A single arginine stands out at this site, projecting from a helix otherwise rich in greasy side chains, a short way from a strand that carries glutamates and a tyrosine. The target was large ribosomal subunit protein uL10 from Entomospira, possibly just one domain of it, and the binder was a nanobody. Every structure here, and every gain, loss or tie in binding, was computed rather than measured.

Target sequence: MERKIQPKKIEAAKKLVQEIGGAKDLFFTEYQGLTVKQLTTLRKELRTHDATYAVVKNSMVRAAFRELGKSDLDKYFVGTSAIMFTHGEESGPAAKALTTFAKENKALVVKGGYVGGEEYDANAVISYSQLPTRIDLIAMLARTLNEPVAQFARALQAVADQKEA

Starting nanobody: QVQLQESGGGLVQAGGSLRLTCALSERSSGLAEIGWFRQPPGKEREFVASLNPRDGSTHYTDSVKGRFTISRDNAENTLYLQMNSLKTEDTAVYYCAAVYIRKSGSGGYDDYWGQGTQVTVSS

This is the structural model for those sequences.
């Protein structure tokens, strides 16, 4: 009557818990519609950025997240799921490679991530992967200071201060 | 809500030193860049220095290069600006600023600014 859990399933579950727990960051994807060749190409590219990409069973991921105290992430595991695991000092290059591949291969959908112990939705992963260059970041901060509305407000205040002085 | 709080400003004689401190209210992997700006009397706010928290790289405006050092204490979630060999033209209100990744919703980035701290360098 009772079905014993097969040794392969137990070993696979143990490996997934170790991979999730040992990874620097996690990126959640749906891969339905990728060809075997496309998936092989993706895996090779991600390995150059110290990242591995694994197709996963949703039930095993949920069990692993329960054990690791990450059950809030279960929502990303609907349909045909895969995870990119990063292992290097920086996840940015791997995330950029993943999102670039998704732009070129629409069957790959990035759904979210777990970066630095924080949950990122799909848009946040895109923003993370597309972080502006240092020059652009400096310009963003400087633009806030010199926005036309902000500059206009400062000019009006300066005129007001002169009249009250 | 991310809040930035500067401290360490004051009155100092030319040639002197000050260390500005910027305390961040929360630690986040979403911090993309953090740095210092200043607004001299009667002038527009200008860039001083920045630090990339992911790799520690820094960038300085030419007028402060070699005199100012930006650094960060990750354990205390604090940004510093060490200002040496101060000149009267360094007189300004100094602002701490940060750019964060928006982690949910529409995507994009948010910037946050401190209230500023006055640095006055007398001759």

Residues are numbered sequentially along each chain, not by an antibody scheme. Edits always refer to the nanobody, and each mutant was made from and compared with the best design so far, called the parent.

## Mutant 1: K103Y/G108H

The nanobody was changed by K103Y/G108H, and what followed was a large predicted loss of binding. In the parent's CDR3, K103 lay against target E118 and Y120, formed a salt bridge with E118 and paired its backbone with that of target D121. The backbone of G108 hydrogen-bonded to target S127. The mutant could not be placed reliably, so the lost charge and the added bulk were both suspects. The starting design remained the parent.

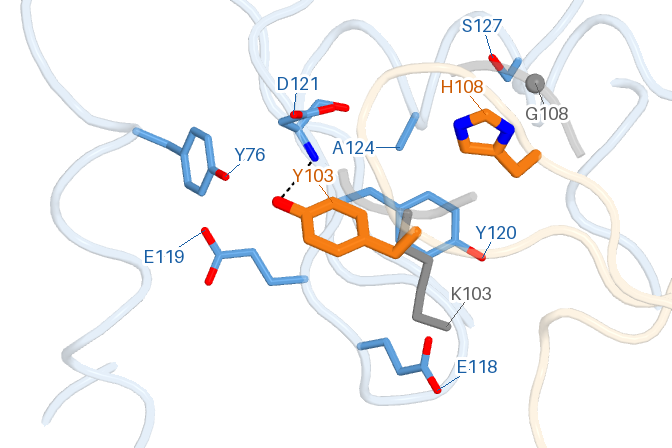
K103Y/G108H near target E118, Y120, D121 and S127, with old side chains in gray, new ones in orange and target residues in blue. In every panel, a dashed line is a polar contact in that particular model; some don't hold up in repeat predictions, and the text doesn't count them.

## Mutant 2: S29M/R102K

For S29M/R102K, predicted binding went down sharply. S29, in CDR1, had hydrogen-bonded to target E118, Y120 and the backbone of V115, whereas R102, in CDR3, only grazed target A124. No dependable model of the complex emerged. Replacing a small, well-connected hydroxyl with methionine seemed the likelier culprit, though the pair could not prove it, and both edits were dropped.

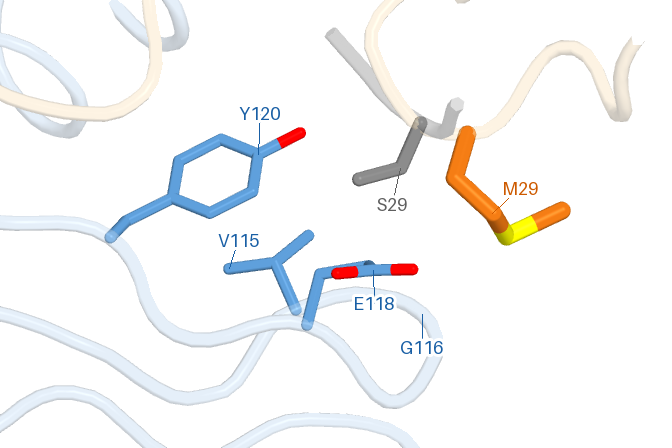
S29M beside target V115, G116, E118 and Y120.

## Mutant 3: G30I

Swapping in G30I left the nanobody a much weaker predicted binder. This CDR1 glycine had used its backbone to hydrogen-bond to target Y120, and the mutant had no trustworthy placement. A branched side chain may have crowded the loop or restricted a backbone shape that glycine adopts easily. The glycine stayed.

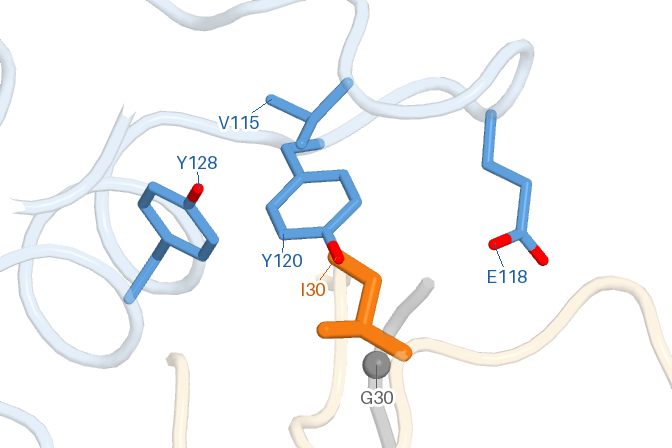
G30I laid onto the parent's pose, with target V115, E118, Y120 and Y128.

## Mutant 4: K103D

With K103D, the modelled complex seemed far more loosely bound. Its geometry was too uncertain to read, but the edit replaced the lysine that paired with target E118 with a short side chain of the opposite charge. Together with the tyrosine tried earlier, this suggested that the acidic strand favored a long, positive partner. K103 was retained.

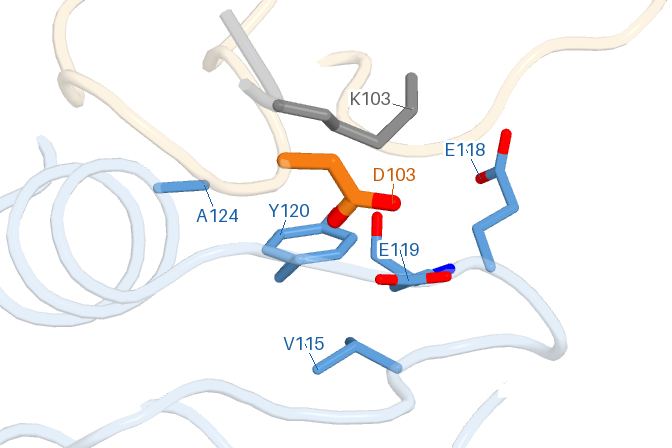
K103D superimposed on the parent's pose, near target E118, E119 and Y120.

## Mutant 5: S104F/D111P

CDR3 was changed by S104F/D111P, and the predicted result was enhanced binding. S104 had only brushed target D121 and A124, while F104 rested against E119 and D121. D111 had touched and hydrogen-bonded to target T144; P111 gave up that bond but met M140 and L141 as well as T144. Framework F37 lost contact with target A142.

Trading a carboxylate for a nonpolar ring plausibly suited the greasy helix, and the phenylalanine covered more of the strand, but their contributions could not be separated. This mutant became the parent.

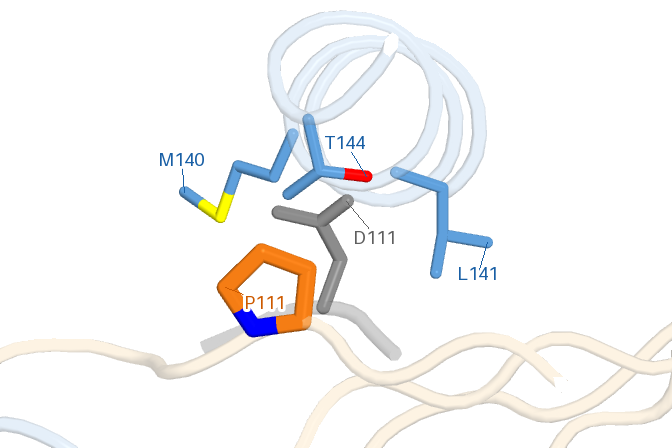
D111P with target M140, L141 and T144.

## Mutant 6: G108R

On introducing G108R, predicted binding went down. The arginine still hydrogen-bonded to target S127, but in place of the glycine's backbone bond. Nearby, nanobody G105 lost its bond to target N123, and Y109 its bond to the backbone of target Q130. New contacts from nanobody R54 and I101 did not compensate. The side chain probably disturbed how CDR3 was seated, and it was not kept.

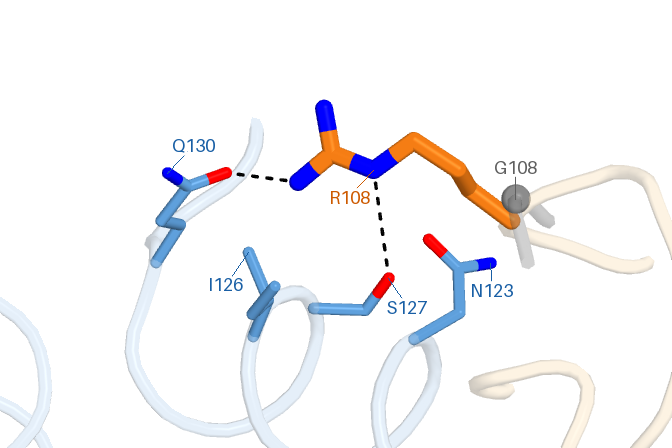
G108R near target N123, I126, S127 and Q130.

## Mutant 7: S29D

Substituting S29D made the nanobody a far weaker binder in the prediction. The serine's hydrogen bonds to target V115, E118 and Y120 disappeared, leaving the aspartate merely touching G116, and nanobody S28 also let go of E118. Aspartate cannot donate a hydrogen bond as a hydroxyl does, and it would repel the glutamate. With methionine also having featured in a poor mutant, the site appeared to prefer a small, neutral donor. S29 stayed.

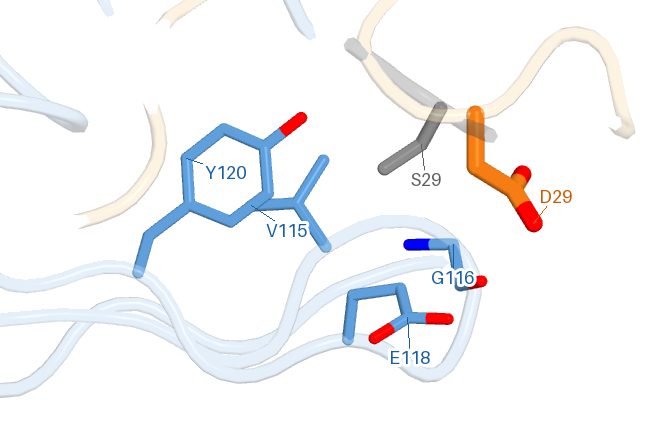
S29D among target V115, G116, E118 and Y120.

## Mutant 8: R54H

With R54H, the predicted complex seemed about as tightly bound as before. This CDR2 arginine had leaned on target L131 and hydrogen-bonded to the backbone of Y128. Histidine kept only the L131 contact, and small gains and losses appeared elsewhere along the interface. The arginine's hydrogen bond therefore looked dispensable, but with nothing gained the parent was unchanged.

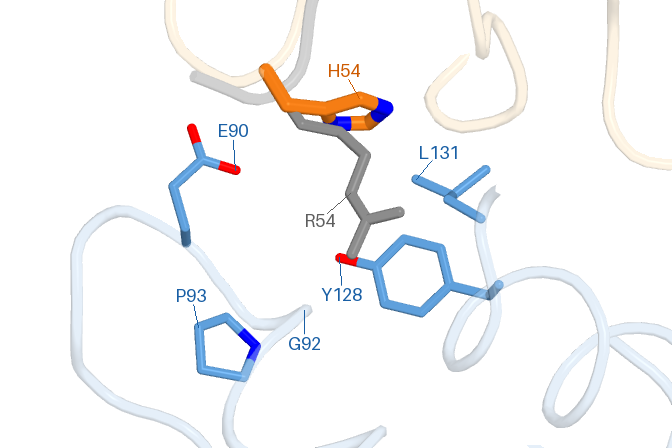
R54H near target E90, Y128 and L131.

## Mutant 9: G105W

CDR3 was altered by G105W, and a severe impairment of binding was predicted. Tryptophan preserved the glycine's backbone bonds to target D121 and N123, yet its ring found nothing new to hold. Nanobody S29 lost a bond to target E118 and P111 slipped off target T144, while R54 gained contact with target Y128. These modest shifts did not explain so large a drop; strain in the loop was one possibility. The edit was discarded.

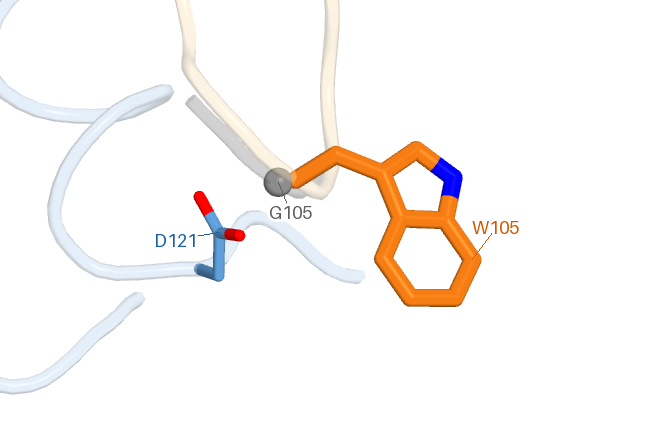
G105W next to target D121.

## Mutant 10: R54L/H59Q

For the CDR2 pair R54L/H59Q, computed binding fell. L54 touched target Y128 but lacked the arginine's backbone bond there and its contact with L131. H59 had lain against target R134 and hydrogen-bonded to it, whereas Q59 only skimmed R134 and I138. Nanobody Y109 and P111 also lost contacts. Since position 54 had tolerated histidine, the weaker hold on R134 was a reasonable suspect, although leucine was never tested alone. Neither edit went forward.

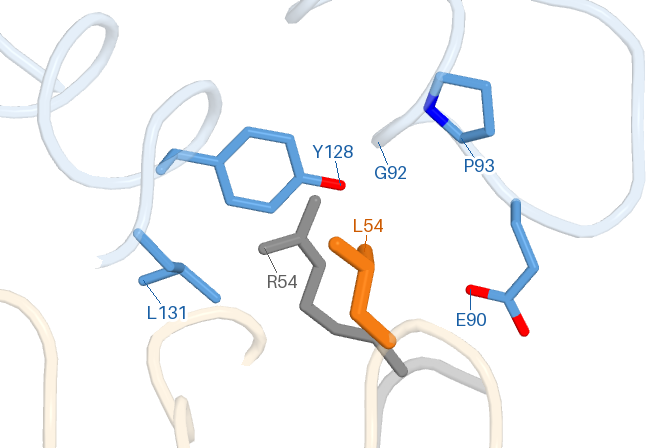
R54L with target E90, Y128 and L131.

## Mutant 11: G30I

Swapping G30I into the current parent gave a much weaker predicted binder, as it had in the starting design. This time the contacts could be read. The isoleucine kept the backbone bond to target Y120 and nestled against V115, Y120 and Y128, but neighboring nanobody S29 lost its hold on V115 and its backbone bond to E118. The added hydrophobic contact apparently came at the cost of displacing the serine, and G30 was retained.

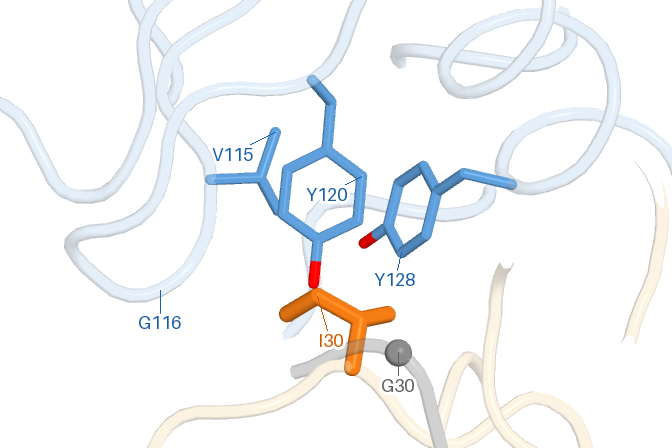
G30I among target V115, G116, Y120 and Y128.

## Mutant 12: G108A

With G108A, the modelled complex seemed more loosely bound. The backbone hydrogen bond to target S127 was lost, and the alanine made only glancing contact there. Since a methyl group was unfavorable just as arginine had been, this position probably needed glycine's close approach or its backbone freedom. The parent stood.

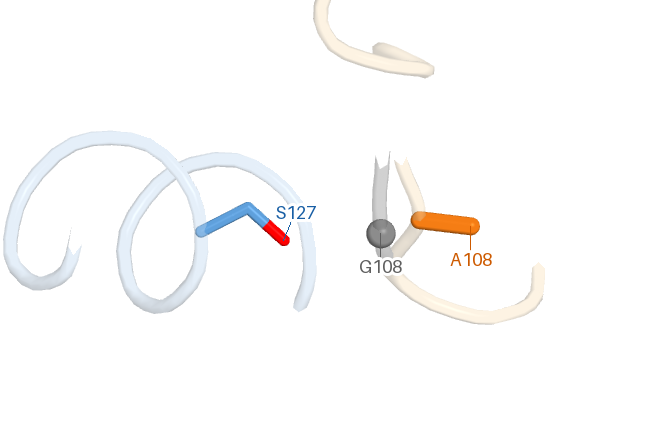
G108A beside target S127.

## Mutant 13: P53L/Y109N

The nanobody was changed by P53L/Y109N, and predicted binding suffered greatly. P53, in CDR2, had no steady target contact, and leucine hardly reached target E90. Y109, in CDR3, had lain among target S127, L131, P132 and M140 and hydrogen-bonded to the backbones of S127 and Q130. Asparagine only brushed L131 and D136, and CDR1 lost contacts with the target strand. Vacating the tyrosine's niche was the likelier cause, though removing the proline could have reshaped CDR2. Both edits were dropped.

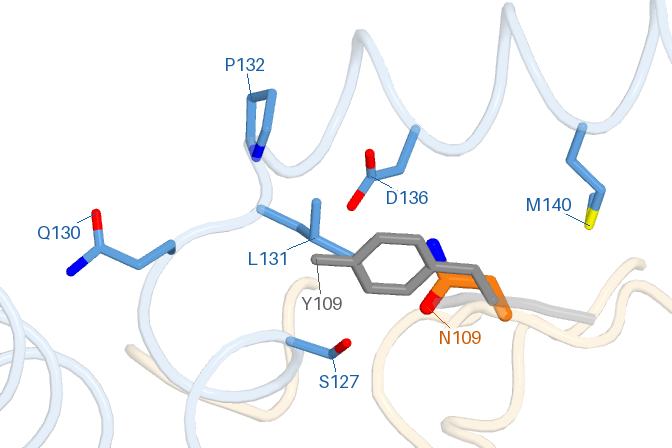
Y109N with target S127, Q130, L131, P132, D136 and M140.

## Mutant 14: S50D

On making S50D, predicted binding went up. In the parent, this CDR2 serine was only just within reach of target R134 and I138. Aspartate settled against both and formed a salt bridge with R134, while framework F37 lost contact with I138. Supplying the arginine with a well-placed counter-charge was the natural explanation. D50 joined F104 and P111 in the new parent.

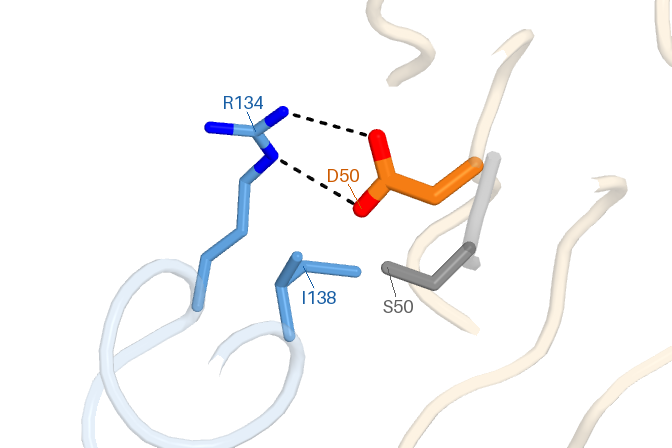
S50D with target R134 and I138.

## Mutant 15: D50L/Y109Q

Swapping in D50L/Y109Q left a far weaker predicted binder. L50 kept contact with target I138 but lost R134 and the salt bridge. Q109 touched only target M140, giving up the rest of the tyrosine's niche and its hydrogen bonds, and CDR1 again loosened from the strand. Either edit could have been costly, so the blame could not be apportioned. The parent was kept.

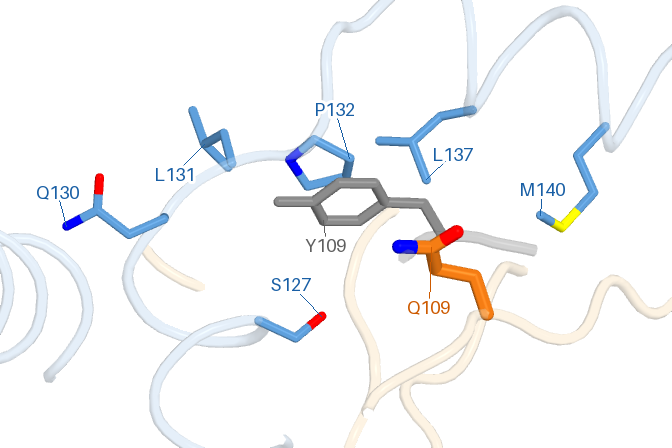
Y109Q near target S127, Q130, L131, P132 and M140.

## Mutant 16: E33Y

With E33Y, the computed complex seemed more tightly bound. This CDR1 glutamate had formed a salt bridge with target R134 in the starting design, but in the current parent it simply lay against target L137 and I138, a poor setting for a charge. Tyrosine kept those contacts and reached L141. Framework F37 took over from F47 on target I138, and nanobody R54 and P111 gained contact with target E90 and M140, respectively. A better match to the nonpolar helix probably accounted for the gain, and Y33 was carried forward.

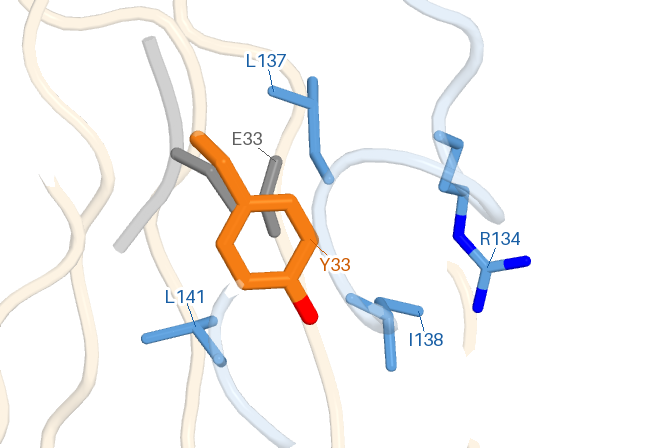
E33Y with target R134, L137, I138 and L141.

## Mutant 17: Y109F

The nanobody was changed by Y109F, with no net effect on predicted binding. Phenylalanine lost the hydrogen bonds to the target backbone but still sat among target S127, L131, P132 and M140, and nanobody I101 gained contact with target Y120 and A124. Set beside the asparagine and glutamine mutants, this suggested that the ring mattered more than its hydroxyl. Y109 stayed in the parent.

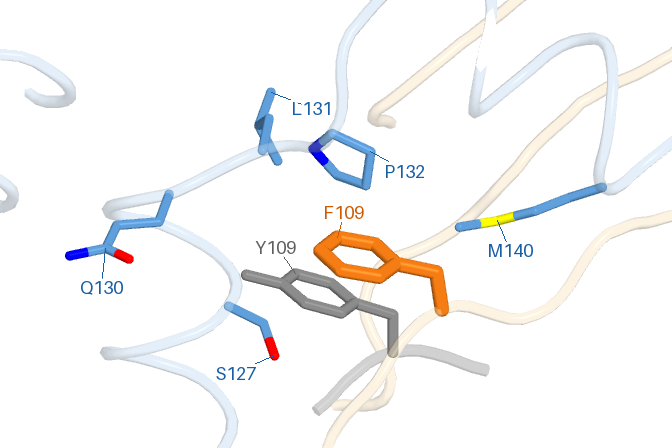
Y109F among target S127, Q130, L131, P132 and M140.

## Mutant 18: Y33L

For Y33L, predicted binding stayed about where it was. Leucine held target L137 and I138 without reaching L141, while nanobody A32 picked up target L137 and F47 returned to I138. The advantage over glutamate thus seemed to come from hydrophobic character, with no special need for an aromatic ring. The parent kept Y33.

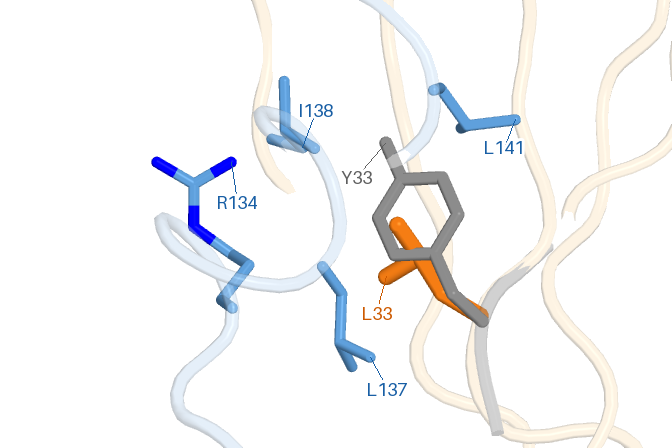
Y33L with target R134, L137, I138 and L141.

## What the target favored

The best design was mutant 16, carrying E33Y/S50D/S104F/D111P. It was predicted to bind far better than the starting nanobody, and its interface was modelled with confidence.

Best design: QVQLQESGGGLVQAGGSLRLTCALSERSSGLAYIGWFRQPPGKEREFVADLNPRDGSTHYTDSVKGRFTISRDNAENTLYLQMNSLKTEDTAVYYCAAVYIRKFGSGGYDPYWGQGTQVTVSS

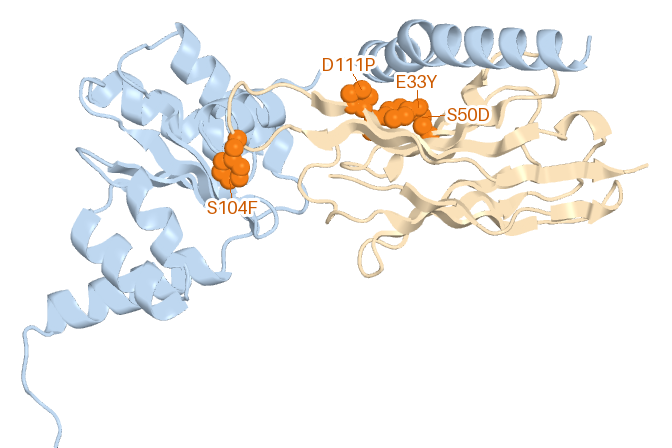
The whole final complex, with the target in pale blue, the nanobody in pale orange and the side chains that differ from the start as orange spheres.

Along the target helix bearing L137, I138, M140, L141 and L145, the predictions favored a nonpolar surface. Tyrosine or leucine served at nanobody position 33, alongside F37, V99, P111 and W113, and acids facing this patch were best avoided. Target R134 was the place for a negative charge, supplied by D50 with H59 alongside. The niche at target L131, P132 and M140 favored an aromatic ring at nanobody position 109, where both mutants with polar amides fared badly. Position 54 accepted either arginine or histidine.

At the target strand around E118 and Y120, the predictions favored a small hydroxyl at nanobody position 29 and lysine at 103, and strongly disfavored aspartate at either. F104 covered the adjoining surface, though it was only ever introduced together with P111. Finally, they favored leaving nanobody G30, G105 and G108 as glycines: each hydrogen-bonded to the target through its backbone, and every side chain tried at those positions lowered predicted binding.